A binder at this site faces a mixed chemical problem: the surface combines aromatic and aliphatic side chains, which favor burial, with charged groups and exposed backbone, which need polar partners once water is displaced. The target is a DUF4265 domain-containing protein from an unclassified Massilia, possibly a single domain of it, and the binder is a 72-residue miniprotein.

Target sequence: MEQVKIVFESEEGVENLWATPVADGFVLDNYPFYLKGVNFGDLVAARSLAPGCYAYERTLAKSPHSCYRVFYERMQLARAEALLASLRAIGCAFERSPMEKHELVALHIPDTVSADAAWAILETGLDEGTWQVQEGEDRHPCLQEGQD

Starting binder sequence: DDDDEFILVILDKDESPRDGIHLEVDKKELDEIVKKLKKSGSNFLVVNVIPIKGNKFEFKAELFKDGKLIKN

Folding the sequences together gives this model.
């Protein structure tokens, strides 16, 4: 199955994502680094710009997955990688964008992974000063009702 | 403030920021490089990394195509 590019250019973010064409639109196949409002697995509508390149129009169906971004100085790499390994161990995945001084990570939290478990690991890095965190899309169910 | 950090993403035509050249720059460096990129008609993304309380952050990003800012 050939993938295409979906171009996002809005006040809420700019980024191109890979997507798989399907009968009703395009299914996003990347973990976004910069965008909000869309995520891996979303079904989107898009208009052709050129062969293999489409302009995002709207989201048709949202996936149940969550995403966060993690940003850390490379001097923290050893500790950050240990925490990322813990996230992978519980079922998360990620894409990395290393830079000279920092690394930016797009974290994918599948709907099958406990949001509390993933957040506990993220919070460990925050508390230790290992990294900074941005919420991308939090789509996991919220257990707001007390079960005392 | 001199703690401000920017990510400058230099793009080929139709290239995604995930695949571009990422440069970490302060404001002085940013202004110098952006001037050159505008003159050459380059595509690039300027990302201001804004620290937030609790070691969180947000991005404020501006896209330039052919050296010109794309505004909404």
């Amino acid at each position: 199955m050939e993938q295409v590019k979906i171009v996002f250019e809005s006040e809420e973010g700019v980024e191109n994502l890979w997507a798989t064409p399907v009968a009703d639109g395009f299914v996003l196949d990347n973990y976004p680094f910069y965008l909000k409002g869309v995520n891996f697995g979303d079904l989107v509508a898009a208009r052709s710009l050129a062969p293999g390149c489409y302009a995002y129009e709207r989201t048709l169906a949202k996936s149940p997955h969550s995403c966060y971004r993690v940003f850390y100085e490379r001097m923290q790499l050893a500790r950050a990688e240990a925490l990322l390994a813990s996230l992978r161990a519980i079922g998360c995945a990620f894409e990395r964008s290393p830079m000279e001084k920092h690394e930016l990570v797009a974290l994918h939290i599948p709907d099958t992974v406990s949001a509390d478990a993933a957040w506990a690991i993220l919070e460990t890095g925050l508390d230790e000063g290992t990294w900074q965190v941005q919420e991308g899309e939090d789509r996991h169910p919220c257990l707001q009702e007390g079960q005392d | 403030d001199d703690d401000d950090e920017f990510i400058l993403v230099i793009l080929d035509k139709d290239e995604s920021p995930r695949d571009g050249i990422h440069l970490e720059v302060d404001k002085k460096e940013l202004d110098e490089i952006v001037k050159k990129l505008k003159k050459s008609g380059s595509n690039f993304l300027v990302v201001n990394v804004i620290p937030i309380k609790g070691n969180k952050f947000e991005f404020k990003a501006e896209l330039f195509k052919d050296g010109k800012l794309i505004k909404n």

All structures here are models, and every judgment about binding comes from a computed assessment of the interface, not from measurement.

The first variant, V9T, is predicted to bind more weakly than the starting design. Binder Val9, on the first strand, only grazes target Tyr34, yet with threonine the complex can no longer be modelled reliably. Threonine swaps a methyl for a hydroxyl at nearly constant size, which suggests that polarity is unwelcome here. The starting sequence remains the working design.

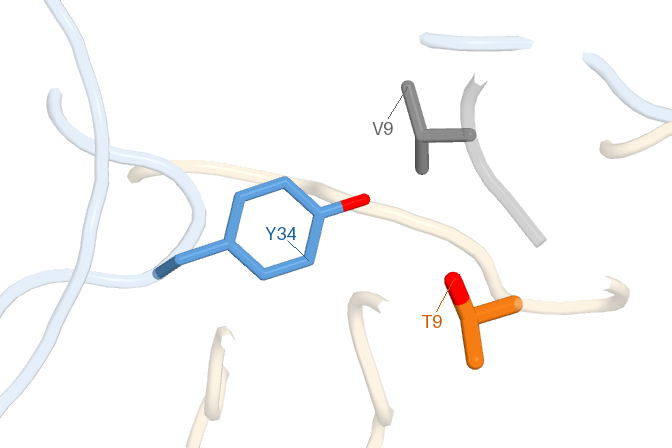
V9T laid onto the earlier design's pose near target Tyr34, with the old side chain in gray, the new one in orange and target residues in blue. Here and below, any dashes link polar atoms that lie close in one sampled model; the discussion ignores those that don't recur across predictions.

F59A is predicted to impair binding. On the binder's fourth strand, Phe59 rests against target Tyr34 and Leu104. Alanine leaves no dependable model of the complex, plausibly because a methyl group cannot fill the hydrophobic space that the ring occupies.

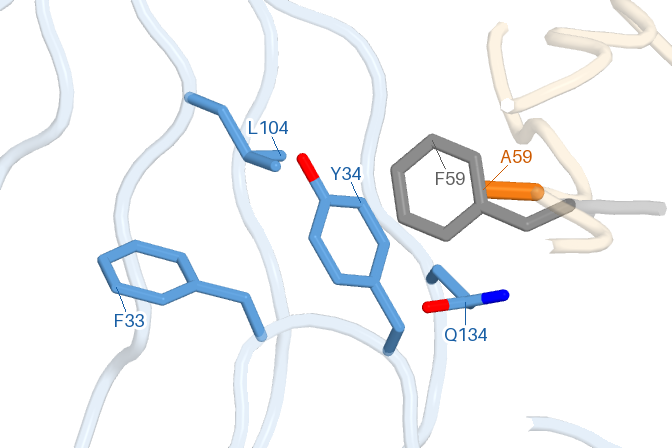
F59A with target Phe33, Tyr34, Leu104 and Gln134.

E5A leaves predicted binding about the same. Binder Glu5, on the first strand, just brushes target His102, and alanine finds no lasting partner. Elsewhere, binder Phe59 picks up target Gln134 while binder Glu24 loses its hydrogen bond to the target Glu100 backbone, with little net effect.

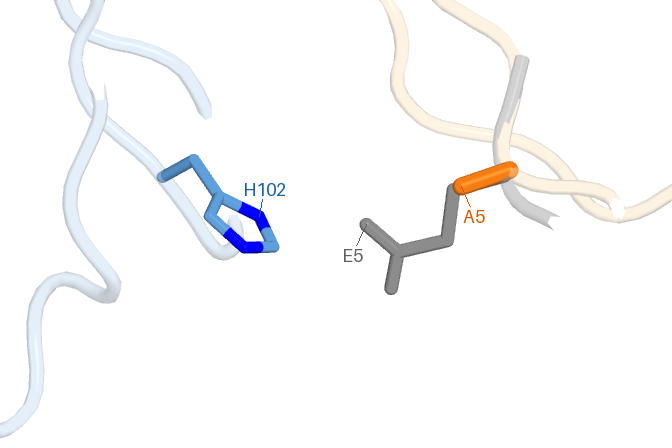
E5A beside target His102.

E5D is computed to be neutral. Aspartate keeps the charge on a shorter arm and has no persistent contact with the target. Since neither removing nor retracting the carboxylate matters much, position 5 appears peripheral, and the working design keeps its glutamate.

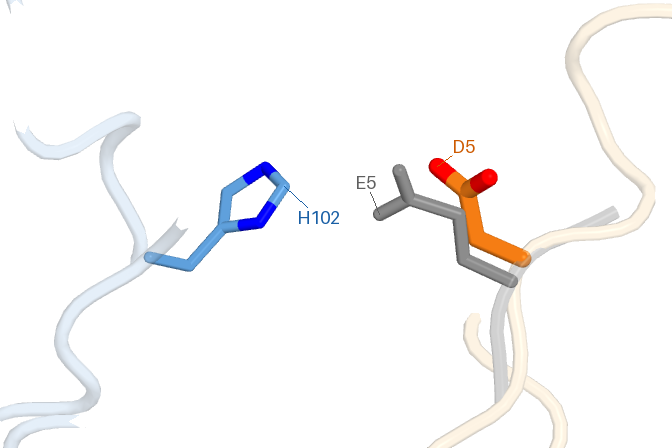
E5D beside target His102.

The pair R18F/E58D is computed to be unfavorable. From a binder loop, Arg18 forms salt bridges with target Glu15 and Glu95, hydrogen bonds to the Tyr31 backbone and lies against Asn30 and Phe33. Binder Glu58, on the fourth strand, pairs with target Lys36 and hydrogen bonds to Gln134. The variant has no trustworthy placement. Phenylalanine cannot supply arginine's polar interactions, and aspartate may fall short of the lysine, but either could be responsible.

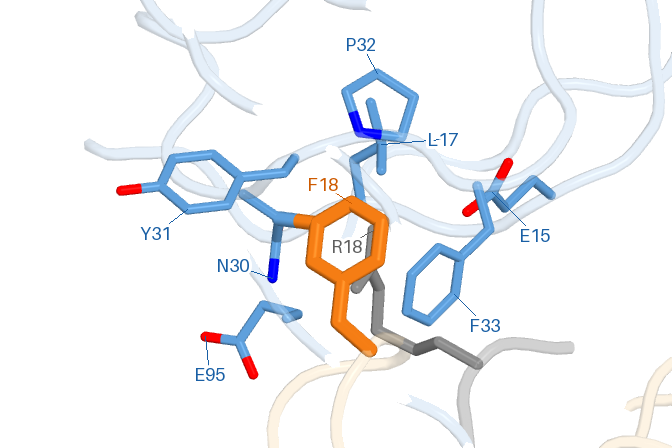
R18F with target residues including Glu15, Tyr31, Phe33 and Glu95.

With F57L, predicted binding is essentially unchanged. Binder Phe57, on the fourth strand, spreads across target Arg69, Phe71, Gln132, Val133 and Gln134, while its backbone hydrogen bonds to that of Val133. Leucine retains the backbone bond and the contacts with Phe71 and Gln132, and binder Phe59 gains target Gln134. A smaller hydrophobic group seems sufficient, but it offers no advantage and Phe57 stays.

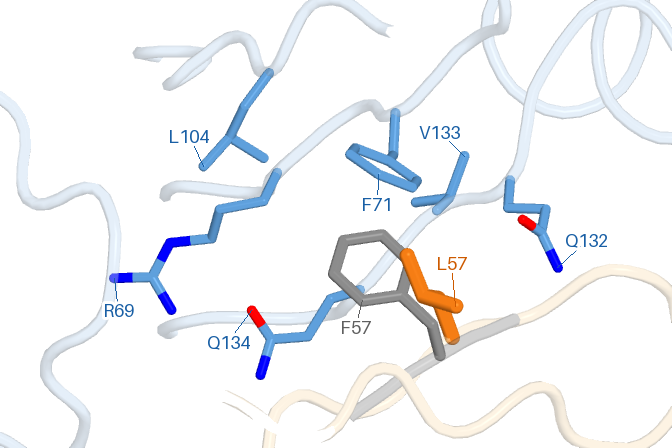
F57L with target Arg69, Phe71, Leu104 and Gln132 through Gln134.

K56R/A61I is predicted to bind much more tightly and becomes the working design. Both positions lie on the binder's fourth strand. Lys56 only skims target Gln132 and Val133, whereas arginine lies against Trp119 and Val133, and its flat, cationic guanidinium is a natural partner for an indole. Ala61 has no consistent contact, but isoleucine reaches target Tyr34. Binder Phe59 also adds target Gln134. Each mutation plausibly buries more surface, though their contributions cannot be separated.

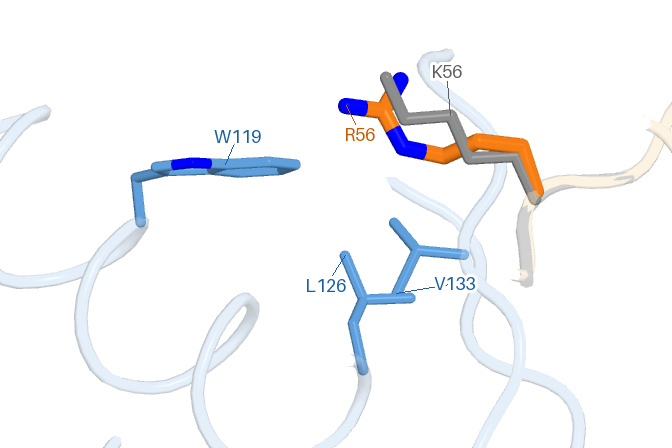
K56R with target Trp119, Leu126 and Val133.

S16W/F57E is predicted to impair binding severely. Ser16, in a binder loop, touches target Asn16 and hydrogen bonds to its backbone, a job poorly suited to bulky tryptophan. Glutamate at 57 replaces the ring that covers target Phe71 and its neighbors with a charge. No reliable arrangement emerges, and this variant alone cannot apportion the blame.

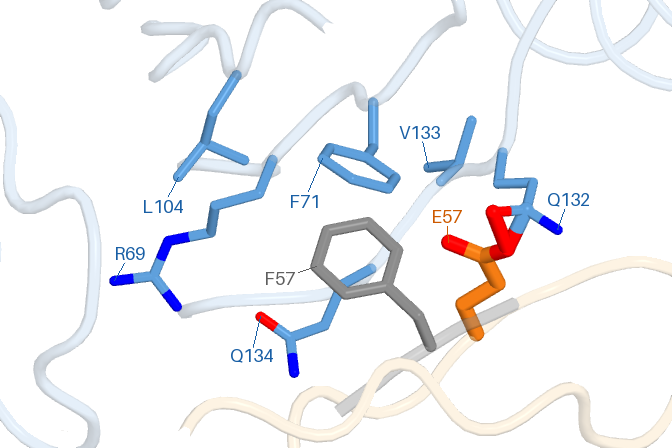
F57E with target Arg69, Phe71, Leu104 and Gln132 through Gln134.

I61F makes no appreciable difference to predicted binding. The ring preserves isoleucine's contact with target Tyr34 and extends to Gly13. This spot appears to accept either a branched or an aromatic hydrophobe without rewarding extra bulk, so Ile61 is retained.

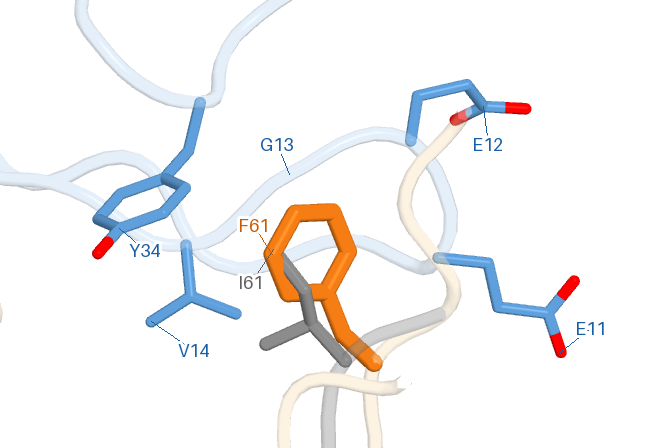
I61F with target Tyr34 and the loop from Glu11 to Val14.

For D14N, the computed result is about level with the working design. Binder Asp14, in a loop, now makes only glancing contact with target Asn16, and the asparagine variant forms a hydrogen bond to that residue involving backbone. Neither this bond nor the lost charge seems to count for much, and the mutation is not kept.

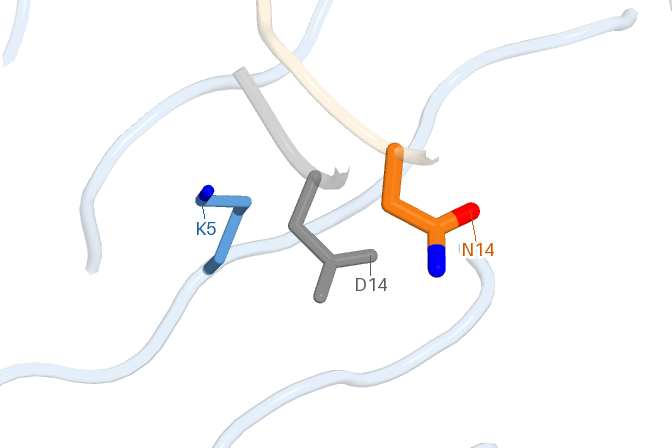
D14N near target Lys5.

P17A is predicted to improve binding and joins the working design. In the binder loop just ahead of Arg18, proline contacts target Glu15 and Tyr34, while alanine keeps only Tyr34. Binder Leu63 also loses target Glu9 and Val14, and binder Lys65 gives up its salt bridge to Glu9. These losses do not explain the gain. One possibility is that removing the proline ring, which frees a backbone NH and relaxes the chain, lets the loop settle better.

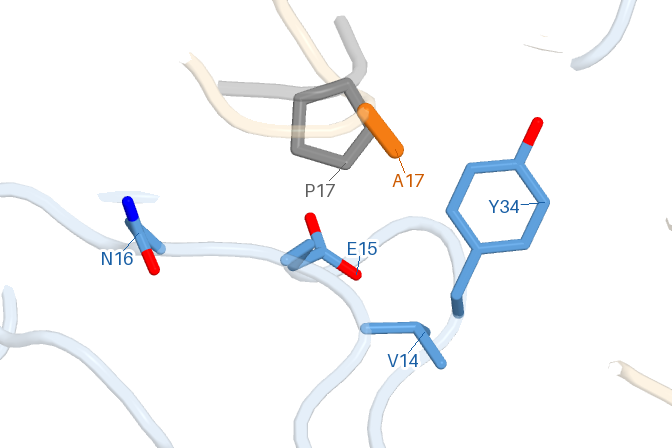
P17A with target Val14, Glu15, Asn16 and Tyr34.

F57W/K71L is predicted to bind far more weakly. Tryptophan adds target Val70 and Leu104 to the surface that phenylalanine covers, and in a binder loop Leu71 settles against target Glu11, which lysine scarcely reaches. However, the backbone pairing with target Val133 gives way to a hydrogen bond with Gln134, binder Val47 loses target Tyr34, and binder Phe59 loses target Gln134. The larger ring may be prying the strand out of position, although a cost from K71L cannot be excluded.

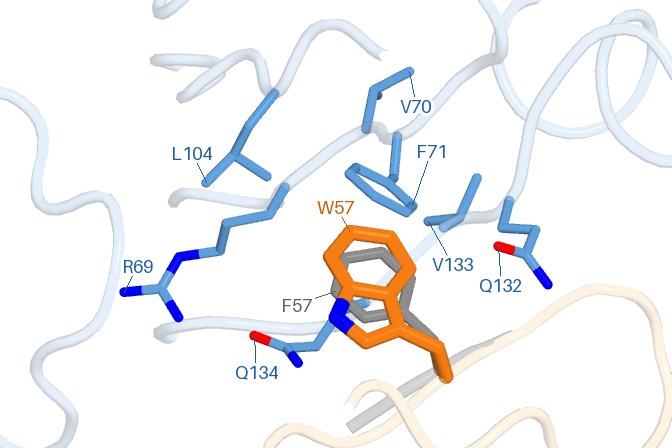
F57W with target residues including Arg69, Phe71, Leu104, Val133 and Gln134.

S16K/F59M is computed to be strongly unfavorable. Binder Ser16 sits against target Glu15 and Asn16, but lysine hardly meets Asn16 and loses the hydrogen bond to its backbone. Methionine at 59 holds on to target Tyr34 while dropping Leu104 and Gln134. A short polar anchor and a broad ring have both been traded for flexible chains, and either loss could matter.

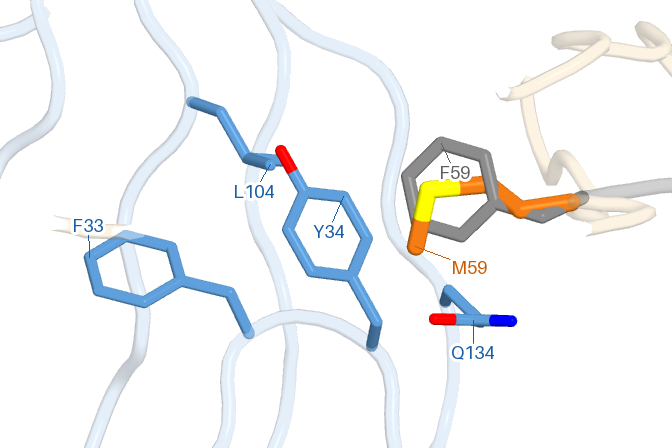
F59M with target Phe33, Tyr34, Leu104 and Gln134.

The combination E24D/F59I is predicted to impair binding. Glu24, on the binder's second strand, lies along target Met99, Lys101 and His102, hydrogen bonding to the backbone from Glu100 to His102 and to the histidine itself. Aspartate keeps most of this but loses the Glu100 bond and sits close to that residue's negative charge. Isoleucine at 59 reaches only target Tyr34, and binder Ile7 loses target Phe71. New contacts, from binder Glu5 to target His102 and a salt bridge from binder Glu29 to target Lys101, do not compensate. Repulsion and poorer packing are both plausible causes.

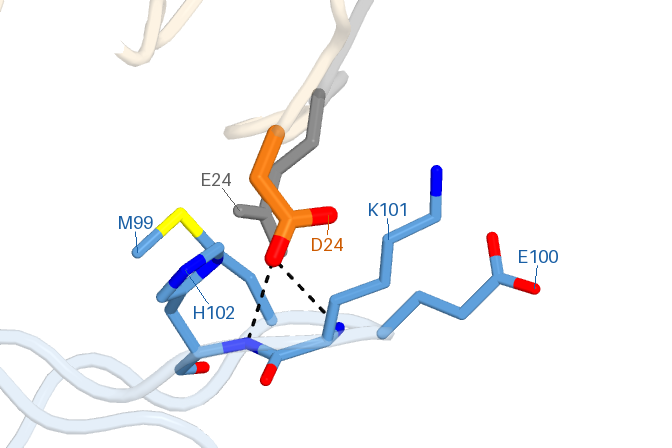
E24D with the target stretch from Met99 to His102.

R18F/E58H is predicted to bind much more weakly. Phenylalanine at 18 still touches target Phe33, but the salt bridges to Glu15 and Glu95 and the hydrogen bond to Tyr31 are gone. Histidine at 58 loses the salt bridge to target Lys36 and only brushes Gln134, and binder Glu24 lets go of the target Glu100 backbone. Charge pairing looks important, but because 18 and 58 again change together, neither can be singled out.

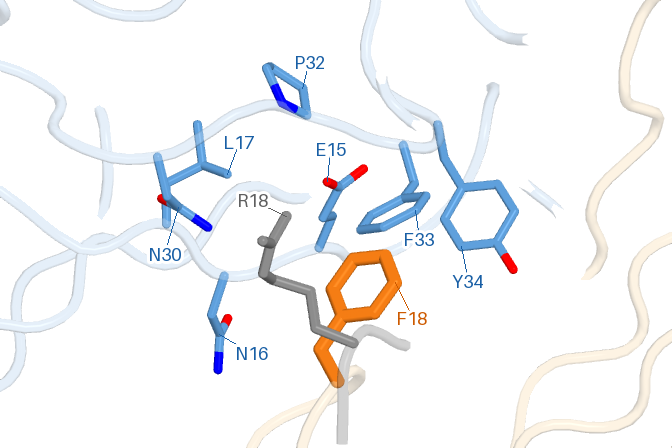
R18F with target residues including Glu15, Asn30, Phe33 and Tyr34.

V9I is computed to be favorable and is carried into the working design. Like valine, isoleucine has only marginal contact with target Tyr34, so the contacts leave the gain unexplained. Taken with the threonine result, it suggests a preference for nonpolar bulk, perhaps because this side chain supports the binder's own packing behind the interface.

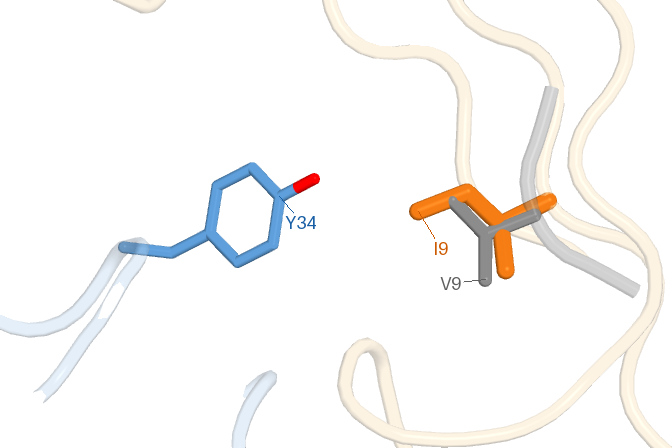
V9I near target Tyr34.

F57E on its own is predicted to impair binding severely. The ring's packing around target Phe71 is removed, and the complex cannot be placed with any confidence. Even with target Arg69 nearby, a carboxylate appears to be a poor substitute, probably because it is costly to bury against an aromatic surface. This mutation could by itself account for the earlier S16W/F57E result, leaving the effect of S16W unknown.

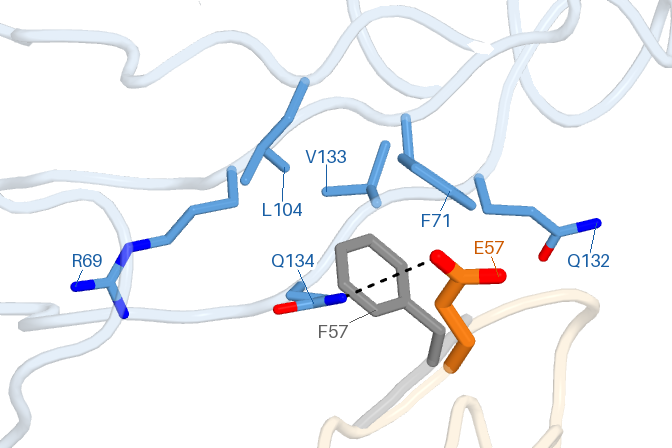
F57E among target Arg69, Phe71, Leu104, Gln132, Val133 and Gln134.

The best design overall carries V9I/P17A/K56R/A61I. It is predicted to bind much more tightly than the starting design, and its interface is modelled with confidence.

Final binder sequence: DDDDEFILIILDKDESARDGIHLEVDKKELDEIVKKLKKSGSNFLVVNVIPIKGNRFEFKIELFKDGKLIKN

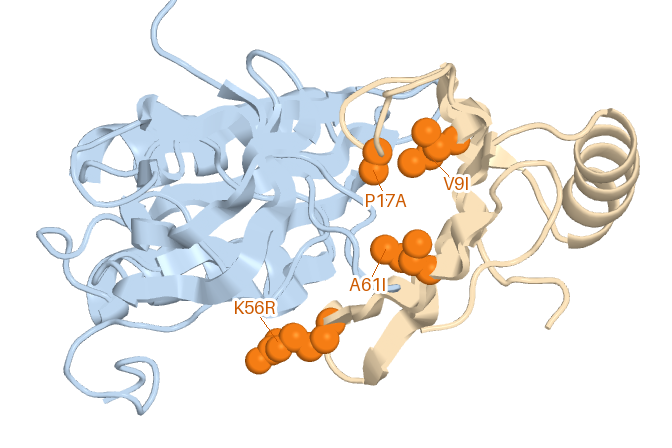
The final complex, with the target in pale blue, the binder in pale orange and the side chains that differ from the start as orange spheres.

The predictions favor an interface built on the binder's fourth strand, where Asn55 and Phe57 pair with the backbone of target Val133. Position 57 suits phenylalanine or leucine against target Phe71. Glutamate there is best avoided, and tryptophan is suspect. Position 59 does best as phenylalanine, spanning target Tyr34 and Leu104, although only the alanine replacement was tested alone. Arginine at 56, against target Trp119, and isoleucine at 61, against target Tyr34 and Val14, are favored as a pair, with phenylalanine also acceptable at 61.

Around that core, the models favor keeping the polar partners matched: binder Arg18 with target Glu15 and Glu95, binder Glu58 with target Lys36, binder Glu24 with the target loop around Lys101, and binder Ser16 with the target Asn16 backbone. The evidence for these four comes only from paired mutations. Alanine is preferred to proline at binder position 17, where it makes a backbone hydrogen bond with target Val14 in the final model. Position 9 favors isoleucine and disfavors polar threonine, while positions 5 and 14 tolerate the changes tried. Extra contacts alone are a poor guide, and the predictions favor hydrophobic side chains that fit while leaving the backbone pairing and salt bridges intact.